Biochemist: The target is the General stress protein 17M-like domain-containing protein from Jeotgalibaca: MKLELIHRSTSIADVMAVVDRLRENGVNKDAIYVITNQATKETIHRNYDLRRQDGSVFSSHRLLANINCILHLQEYESYFNKQPLFDTENNPLTDYQQAIGYGSMVVLVATTH

The starting binder is a nanobody, numbered sequentially along its chain: QVQLVETGGGSVQAGDSLTLSCAASERLSSFILIGWYRQVPGKEREPVAALFNPGGRINYADSVEGRFTISRDNAKNTMYLRMSSLKPEDTAVYYCAAVRARSDEPLKDYWGQGTQVTVSS

The predicted pose of the binder on its target:
Amino acid sequence: MKLELIHRSTSIADVMAVVDRLRENGVNKDAIYVITNQATKETIHRNYDLRRQDGSVFSSHRLLANINCILHLQEYESYFNKQPLFDTENNPLTDYQQAIGYGSMVVLVATTH
Amino acid sequence: QVQLVETGGGSVQAGDSLTLSCAASERLSSFILIGWYRQVPGKEREPVAALFNPGGRINYADSVEGRFTISRDNAKNTMYLRMSSLKPEDTAVYYCAAVRARSDEPLKDYWGQGTQVTVSS
Repeated sequence: MKLELIHRSTSIADVMAVVDRLRENGVNKDAIYVITNQATKETIHRNYDLRRQDGSVFSSHRLLANINCILHLQEYESYFNKQPLFDTENNPLTDYQQAIGYGSMVVLVATTH
Repeated sequence: QVQLVETGGGSVQAGDSLTLSCAASERLSSFILIGWYRQVPGKEREPVAALFNPGGRINYADSVEGRFTISRDNAKNTMYLRMSSLKPEDTAVYYCAAVRARSDEPLKDYWGQGTQVTVSS
């Protein structure tokens, strides 16, 4: 299992557009991950329930329905080290740790082999 | 800007093969996705085959799997769709497409002008 970095953005709308395009073109949601900080992860989960308040520019339930999961940085190694055949030597996030800490969202796609 | 130019369309009989080409004005590796869509008049464009540059993942529409093959030649900035065992229901305008999603930039779509494929019974 290898993770490929597809996109990084501070804009959830841009992240959602990339995820939508992956899904439209046959990428299984179980292969799509979003990595971000804890606060952003919590905001995305909370807004799932708040969608109707302003006719919503932001719809976290659609994002969550089209990915495997959202992880913050502290969950990344623990989660993926448990996956069969994960390449622990190839970390696509090495140069992005500070940006993620400040609220960037990174879209990863899992590939086999 | 980015240009995609399709060639290779035409009229053939059921059971024949045809190969479409799509030449890009930029390196194919600059796109996260390259692929083929098709459109029958009065219907929405539908995906046919997609190639994801990270990891080389390929997906096909169920209706063409086993009959169509997408490939690329990075040196020529060209992708291909080899269509075999063509059926009349494969008749459509075929479009090549490319998607760019650079970090911190909005997703951008690029389309070719389309090439007609007609399959007679």

Structural biologist: All the structures here are modelled, so every effect on binding is a prediction rather than a measurement.

Biochemist: Is the L107P variant predicted to hold on to the target more tightly?

Structural biologist: Seemingly yes, and it becomes the running best. In CDR3, proline covers the same target residues as leucine, Ala17, Val18 and Arg21, while the binder's Pro106 gains contact with target Asp14. Proline may stiffen the loop in a shape that suits this helix.

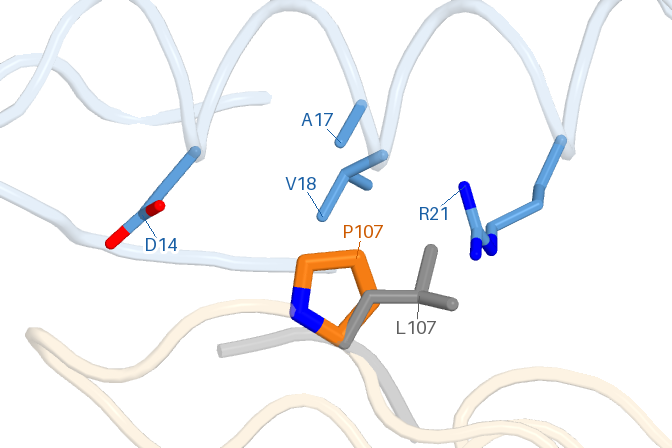
L107P beside target Asp14, Ala17, Val18 and Arg21, with the old side chain gray, the new one orange and target residues blue. Each close-up shows one of several predicted models, with close polar atoms joined by dashes; the discussion ignores those that don't recur across predictions.

Biochemist: What consequence does A101Y+P106R have for binding?

Structural biologist: Predicted binding becomes much weaker. In CDR3, Ala101 rests on target His7 and hydrogen-bonds to it through its own backbone, while Pro106 meets target Asp14. The variant cannot be placed reliably. Crowding or a looser loop could be responsible, but neither mutation is isolated.

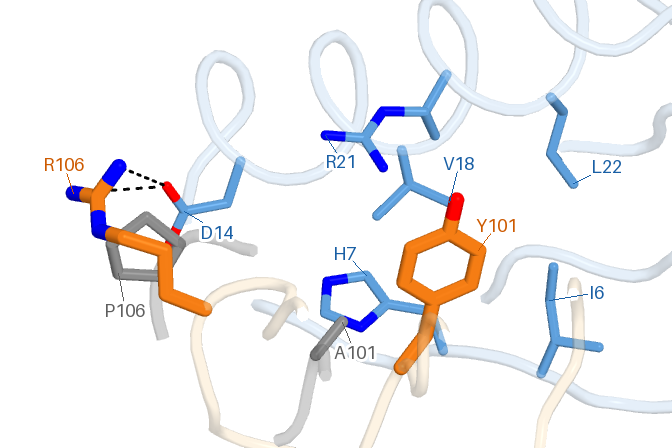
A101Y+P106R with target Ile6, His7, Asp14, Val18, Arg21 and Leu22.

Biochemist: Where does S103G stand relative to the running best?

Structural biologist: Far behind in predicted binding. Ser103 in CDR3 only grazes target His7 and Arg8. Glycine gains a backbone hydrogen bond with that arginine, but the binder's Asp104 loses its bonds to the target backbone at Arg8 and Thr10, as does binder Arg57 at target Ala110. Added flexibility may let the binder shift.

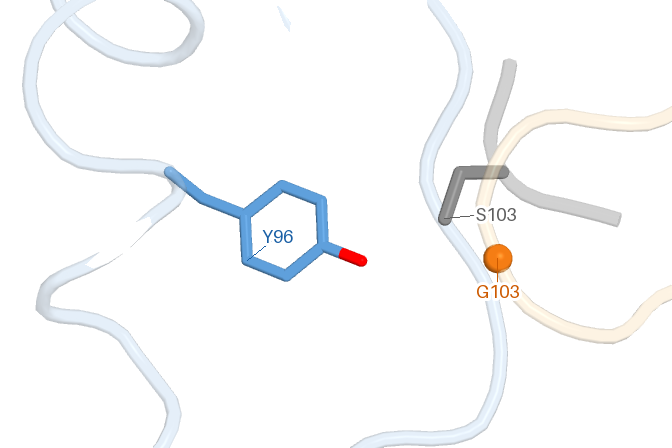
S103G with target Tyr96, the old binder superimposed on the new pose.

Biochemist: Does F52Q+P106G give a tighter modelled grip?

Structural biologist: Seemingly not; it loosens greatly. Phe52 in CDR2 lies against target Leu22, Asn25 and Val27, and the binder's Pro106 against target Asp14. With both replaced, no dependable binding arrangement emerges. Lost hydrophobic surface and lost rigidity are both plausible causes.

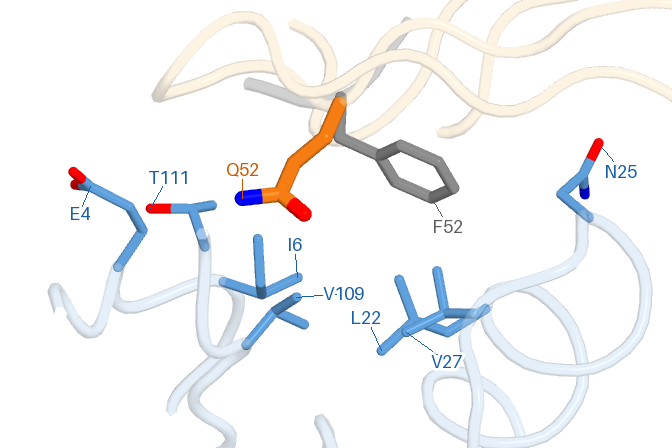
F52Q overlaid on the earlier pose, near target Ile6, Leu22, Asn25 and Val27.

Biochemist: What does G55R+P107T do to binding?

Structural biologist: Binding is expected to weaken sharply. Gly55 in CDR2 hardly reaches target Glu4, whereas the binder's Pro107 sits on target Ala17, Val18 and Arg21. The variant's placement is uncertain, and I cannot separate the added arginine from the lost proline.

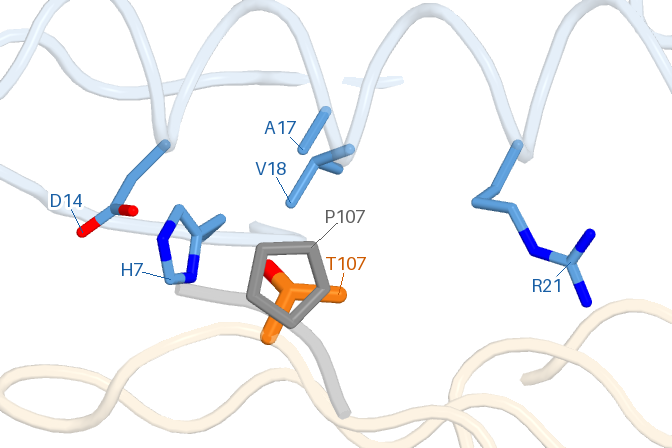
P107T with target His7, Asp14, Ala17, Val18 and Arg21.

Biochemist: How does A50D compare with the running best?

Structural biologist: It is predicted to fall far behind. Ala50 in CDR2 fits against target Asn25, and the aspartate variant finds no convincing fit. This spot probably has little room or water for a charged group.

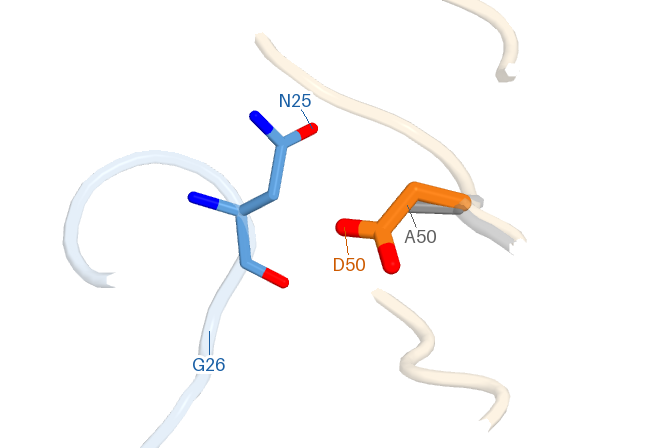
A50D overlaid on the earlier pose, with target Asn25 and Gly26.

Biochemist: Is the E105Y variant expected to hold on more tightly?

Structural biologist: Seemingly not; its predicted grip is much looser. Glutamate and tyrosine at this CDR3 position both merely brush target His7 and Asp14, so the contacts do not explain the loss.

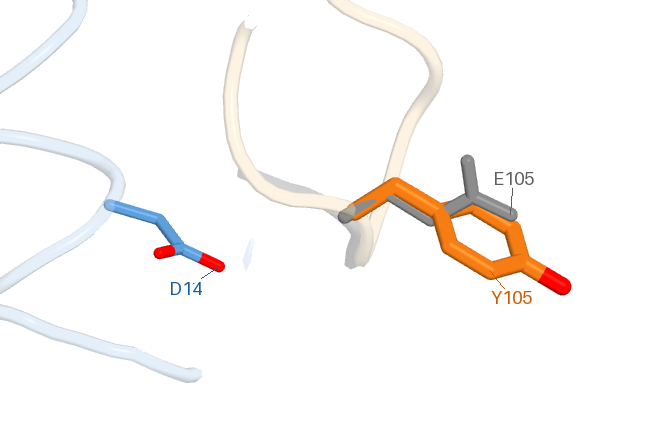
E105Y with target Asp14.

Biochemist: What effect does D109L have?

Structural biologist: Computed binding becomes much weaker. Asp109 in CDR3 forms a salt bridge with target Arg21, which leucine cannot do. That loss may be why the variant has no well-defined position on the target.

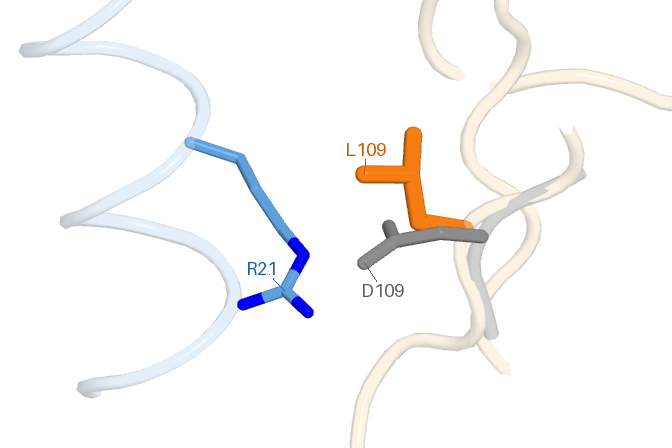
D109L overlaid on the earlier pose, with target Arg21.

Biochemist: Where does V99F stand against the running best?

Structural biologist: Ahead in predicted binding, so it is kept alongside L107P. Val99 in CDR3 touches target Arg21, and phenylalanine reaches target Val18 too. The binder's Leu33 gains target Leu22, and its Tyr37 now touches and hydrogen-bonds to target Glu24. In exchange, binder Phe52, Asp104 and Pro106 let go of target Asn25, Thr10 and Asp14, respectively. The larger ring probably fills the space along the helix better.

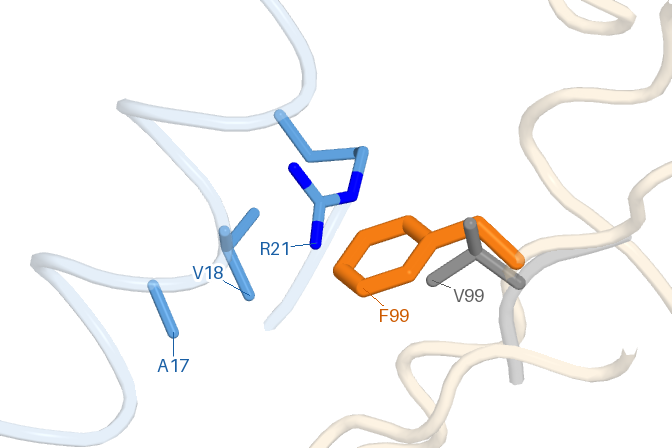
V99F with target Ala17, Val18 and Arg21.

Biochemist: Does S103T+D109W tighten the modelled hold?

Structural biologist: Seemingly not; it loosens a great deal. In the running best, Ser103 leans on target Arg8 and hydrogen-bonds to its backbone, while binder Asp109 pairs with target Arg21. The new contacts are uncertain. Losing the salt bridge fits the D109L result, though threonine's extra methyl may also contribute.

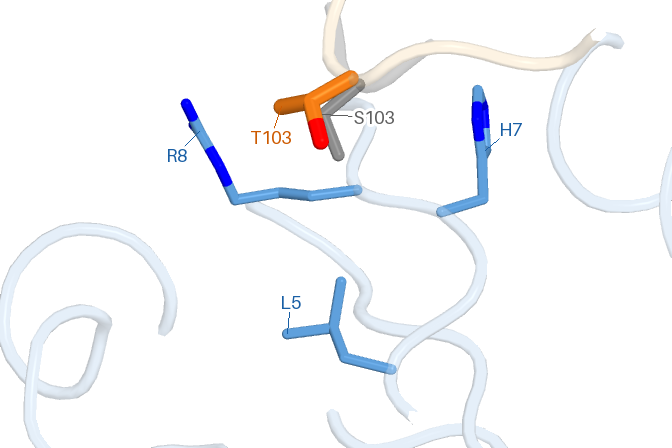
S103T with target Leu5, His7 and Arg8.

Biochemist: What consequence does F99E have?

Structural biologist: Predicted binding drops steeply. The binder loses the ring covering target Val18 and Arg21, and no reliable complex results. Glutamate could in principle pair with arginine, but this position appears to need nonpolar packing.

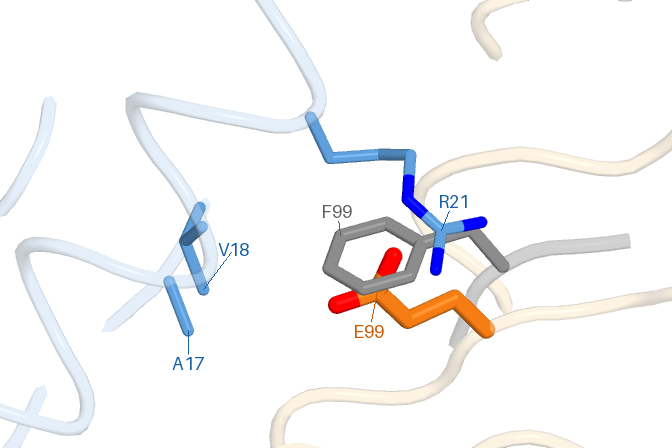
F99E with target Ala17, Val18 and Arg21.

Biochemist: Where does P107Y place relative to the running best?

Structural biologist: Behind it, by prediction. The binder's Pro107 now rests on target Asp14 and Val18. Tyrosine covers target Ala17, Val18 and Arg21, hydrogen-bonding to that arginine and, through its backbone, to target Asp14. However, binder Phe99 loses target Val18, and binder Phe52 and Pro54 lose target Ile6. The bulky ring seems to gain its contacts at the expense of packing elsewhere.

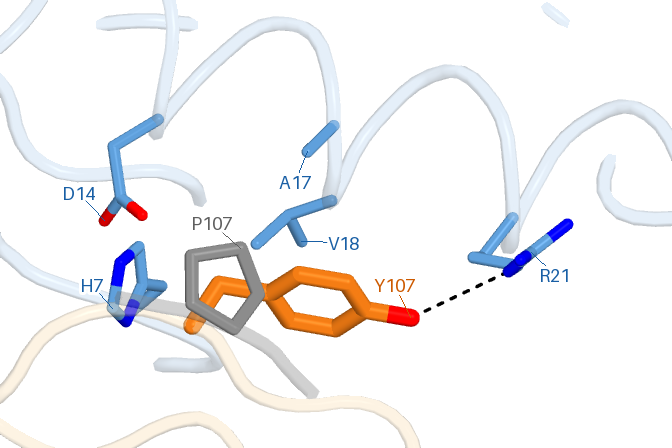
P107Y with target His7, Asp14, Ala17, Val18 and Arg21.

Biochemist: Is F99D predicted to grip more tightly?

Structural biologist: Seemingly not; the modelled grip is far looser. The ring's contacts with target Val18 and Arg21 are removed, and the binder's position is unresolved. As with glutamate, a carboxylate looks a poor substitute for hydrophobic surface.

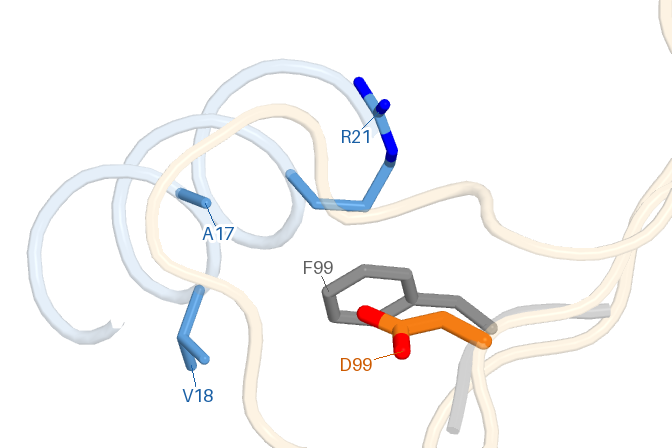
F99D overlaid on the earlier pose, with target Ala17, Val18 and Arg21.

Biochemist: What happens to binding with G55L+R57E?

Structural biologist: It is predicted to strengthen, and both CDR2 mutations join the running best. The binder's Gly55 only skims target Thr111, whereas leucine lies across Glu4, Val109 and Thr111 on the target's strands. Binder Arg57 hydrogen-bonds to the backbone of target Gly26; glutamate gives that up and just grazes target Val27. Binder Pro47 also gains target Glu24, and binder Asn59 trades packing on target Asn25 for a hydrogen bond to its backbone. The leucine's coverage is a plausible explanation, but neither mutation appears alone.

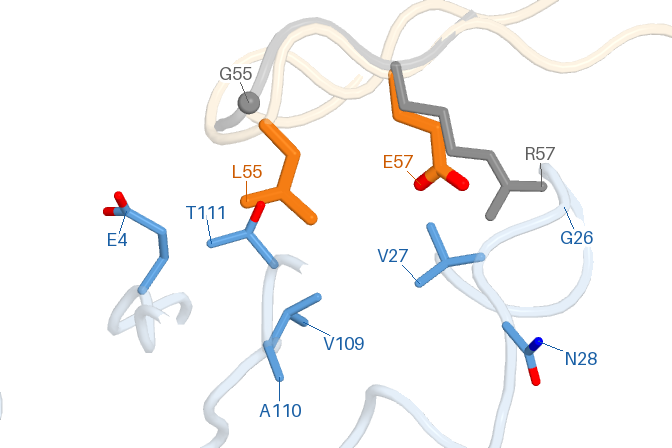
G55L+R57E with target Glu4, Gly26, Val27, Val109 and Thr111.

Biochemist: How does F52L stand against that design?

Structural biologist: Behind in computed binding. The binder's Phe52 spans target Ile6, Leu22, Val27 and Val109, and leucine keeps only the last. Binder Ile32 and Ala101 pick up target Ile6 and His7, respectively, but apparently cannot make up for the ring's reach across this hydrophobic patch.

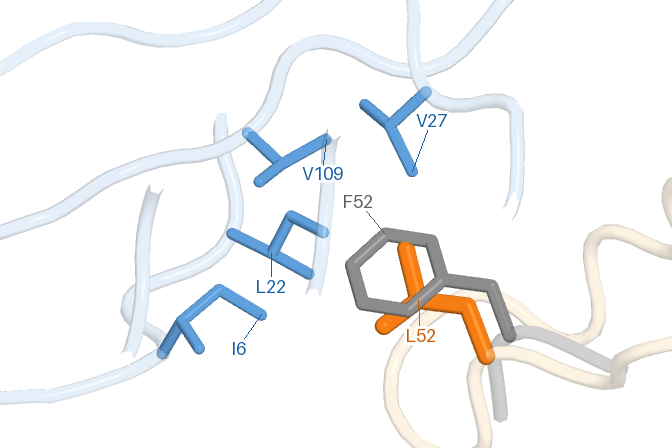
F52L with target Ile6, Leu22, Val27 and Val109.

Biochemist: Is the P107K variant expected to hold the target more firmly?

Structural biologist: Seemingly not; its predicted hold is much weaker. Proline sits against target Asp14 and Val18, while the lysine variant has no trustworthy placement. Despite the nearby negative charge, a compact nonpolar residue seems to suit this spot better.

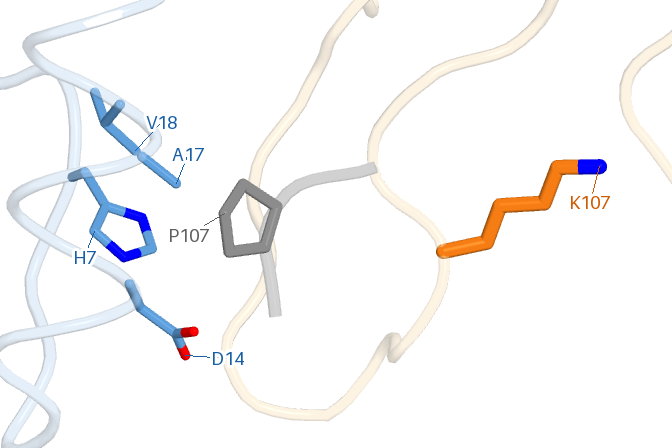
P107K overlaid on the earlier pose, with target His7, Asp14, Ala17 and Val18.

Biochemist: How does N59Y affect binding?

Structural biologist: Modelled binding becomes weaker. Asn59 in CDR2 touches target Gly26 and hydrogen-bonds to the backbone of target Asn25. Tyrosine loses that bond and covers target Gly26 and Val27, while binder Phe52 loses that valine. The new ring may be competing with its neighbour for the same surface.

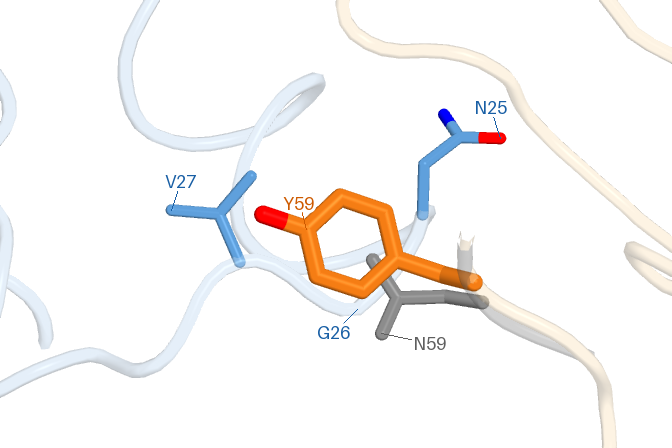
N59Y with target Asn25, Gly26 and Val27.

Biochemist: Where does P54L stand relative to the running best?

Structural biologist: Behind, in the predictions. Proline and leucine at this CDR2 position both contact target Ile6. But binder Phe52 swaps target Ile6 for Asn25, and binder Leu33 loses target Arg21 and Leu22. Proline may hold the loop so that other residues seat well.

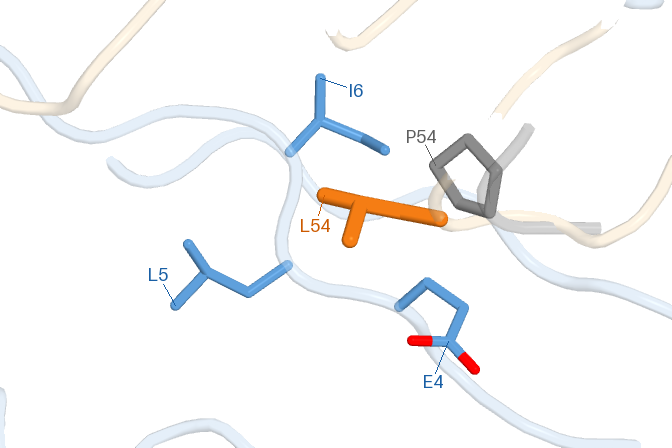
P54L with target Glu4, Leu5 and Ile6.

Biochemist: On the current running best, does D109L give a tighter predicted grip?

Structural biologist: Seemingly not; it loosens. This time leucine does lie against target Arg21, but that contact apparently cannot replace aspartate's salt bridge.

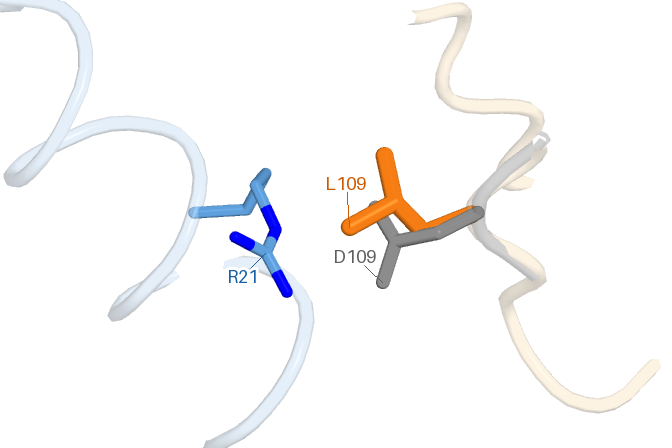
D109L with target Arg21.

Biochemist: Which design is best overall?

Structural biologist: The one carrying G55L+R57E+V99F+L107P. It is predicted to bind far better than the start, with a confidently modelled interface. Its sequence is: QVQLVETGGGSVQAGDSLTLSCAASERLSSFILIGWYRQVPGKEREPVAALFNPLGEINYADSVEGRFTISRDNAKNTMYLRMSSLKPEDTAVYYCAAFRARSDEPPKDYWGQGTQVTVSS

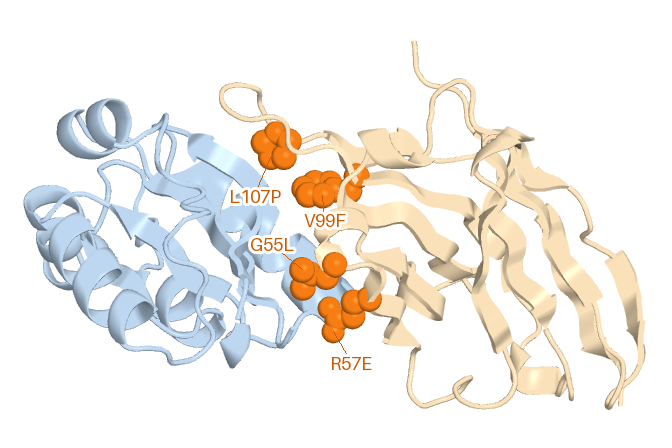
The whole final complex, with the target pale blue, the binder pale orange and side chains that differ from the start as orange spheres.

Biochemist: So what does this target want from a binder?

Structural biologist: The predictions favor nonpolar cover for its helix and strands. On the helix, binder Phe99 lies over target Val18 and Arg21, with compact Pro107 beside it and Leu33 reaching target Leu22. In CDR2, they favor aromatic Phe52 across target Ile6, Leu22, Val27 and Val109, with rigid Pro54 and small Ala50. The binder's Leu55 extends that cover, though it is supported only together with Glu57.

They also favor keeping the polar anchors, especially binder Asp109 paired with target Arg21, and binder Asn59 bonded to the backbone of target Asn25. In the best design, binder residues Ala101 to Asp104 hydrogen-bond along target His7 and Arg8, with the aspartate adding a salt bridge to that arginine. Framework Tyr37 bonds to target Glu24 and Asn25, although neither it nor binder Asp104 is varied.

In the binder, the predictions argue against acidic residues at 50 or 99, lysine or tyrosine at 107, leucine at 52, 54 or 109, glycine at 103, and tyrosine at 59 or 105. A larger side chain appears to help where it reaches uncovered surface, and to hurt where it displaces the hydrophobic packing of its neighbours.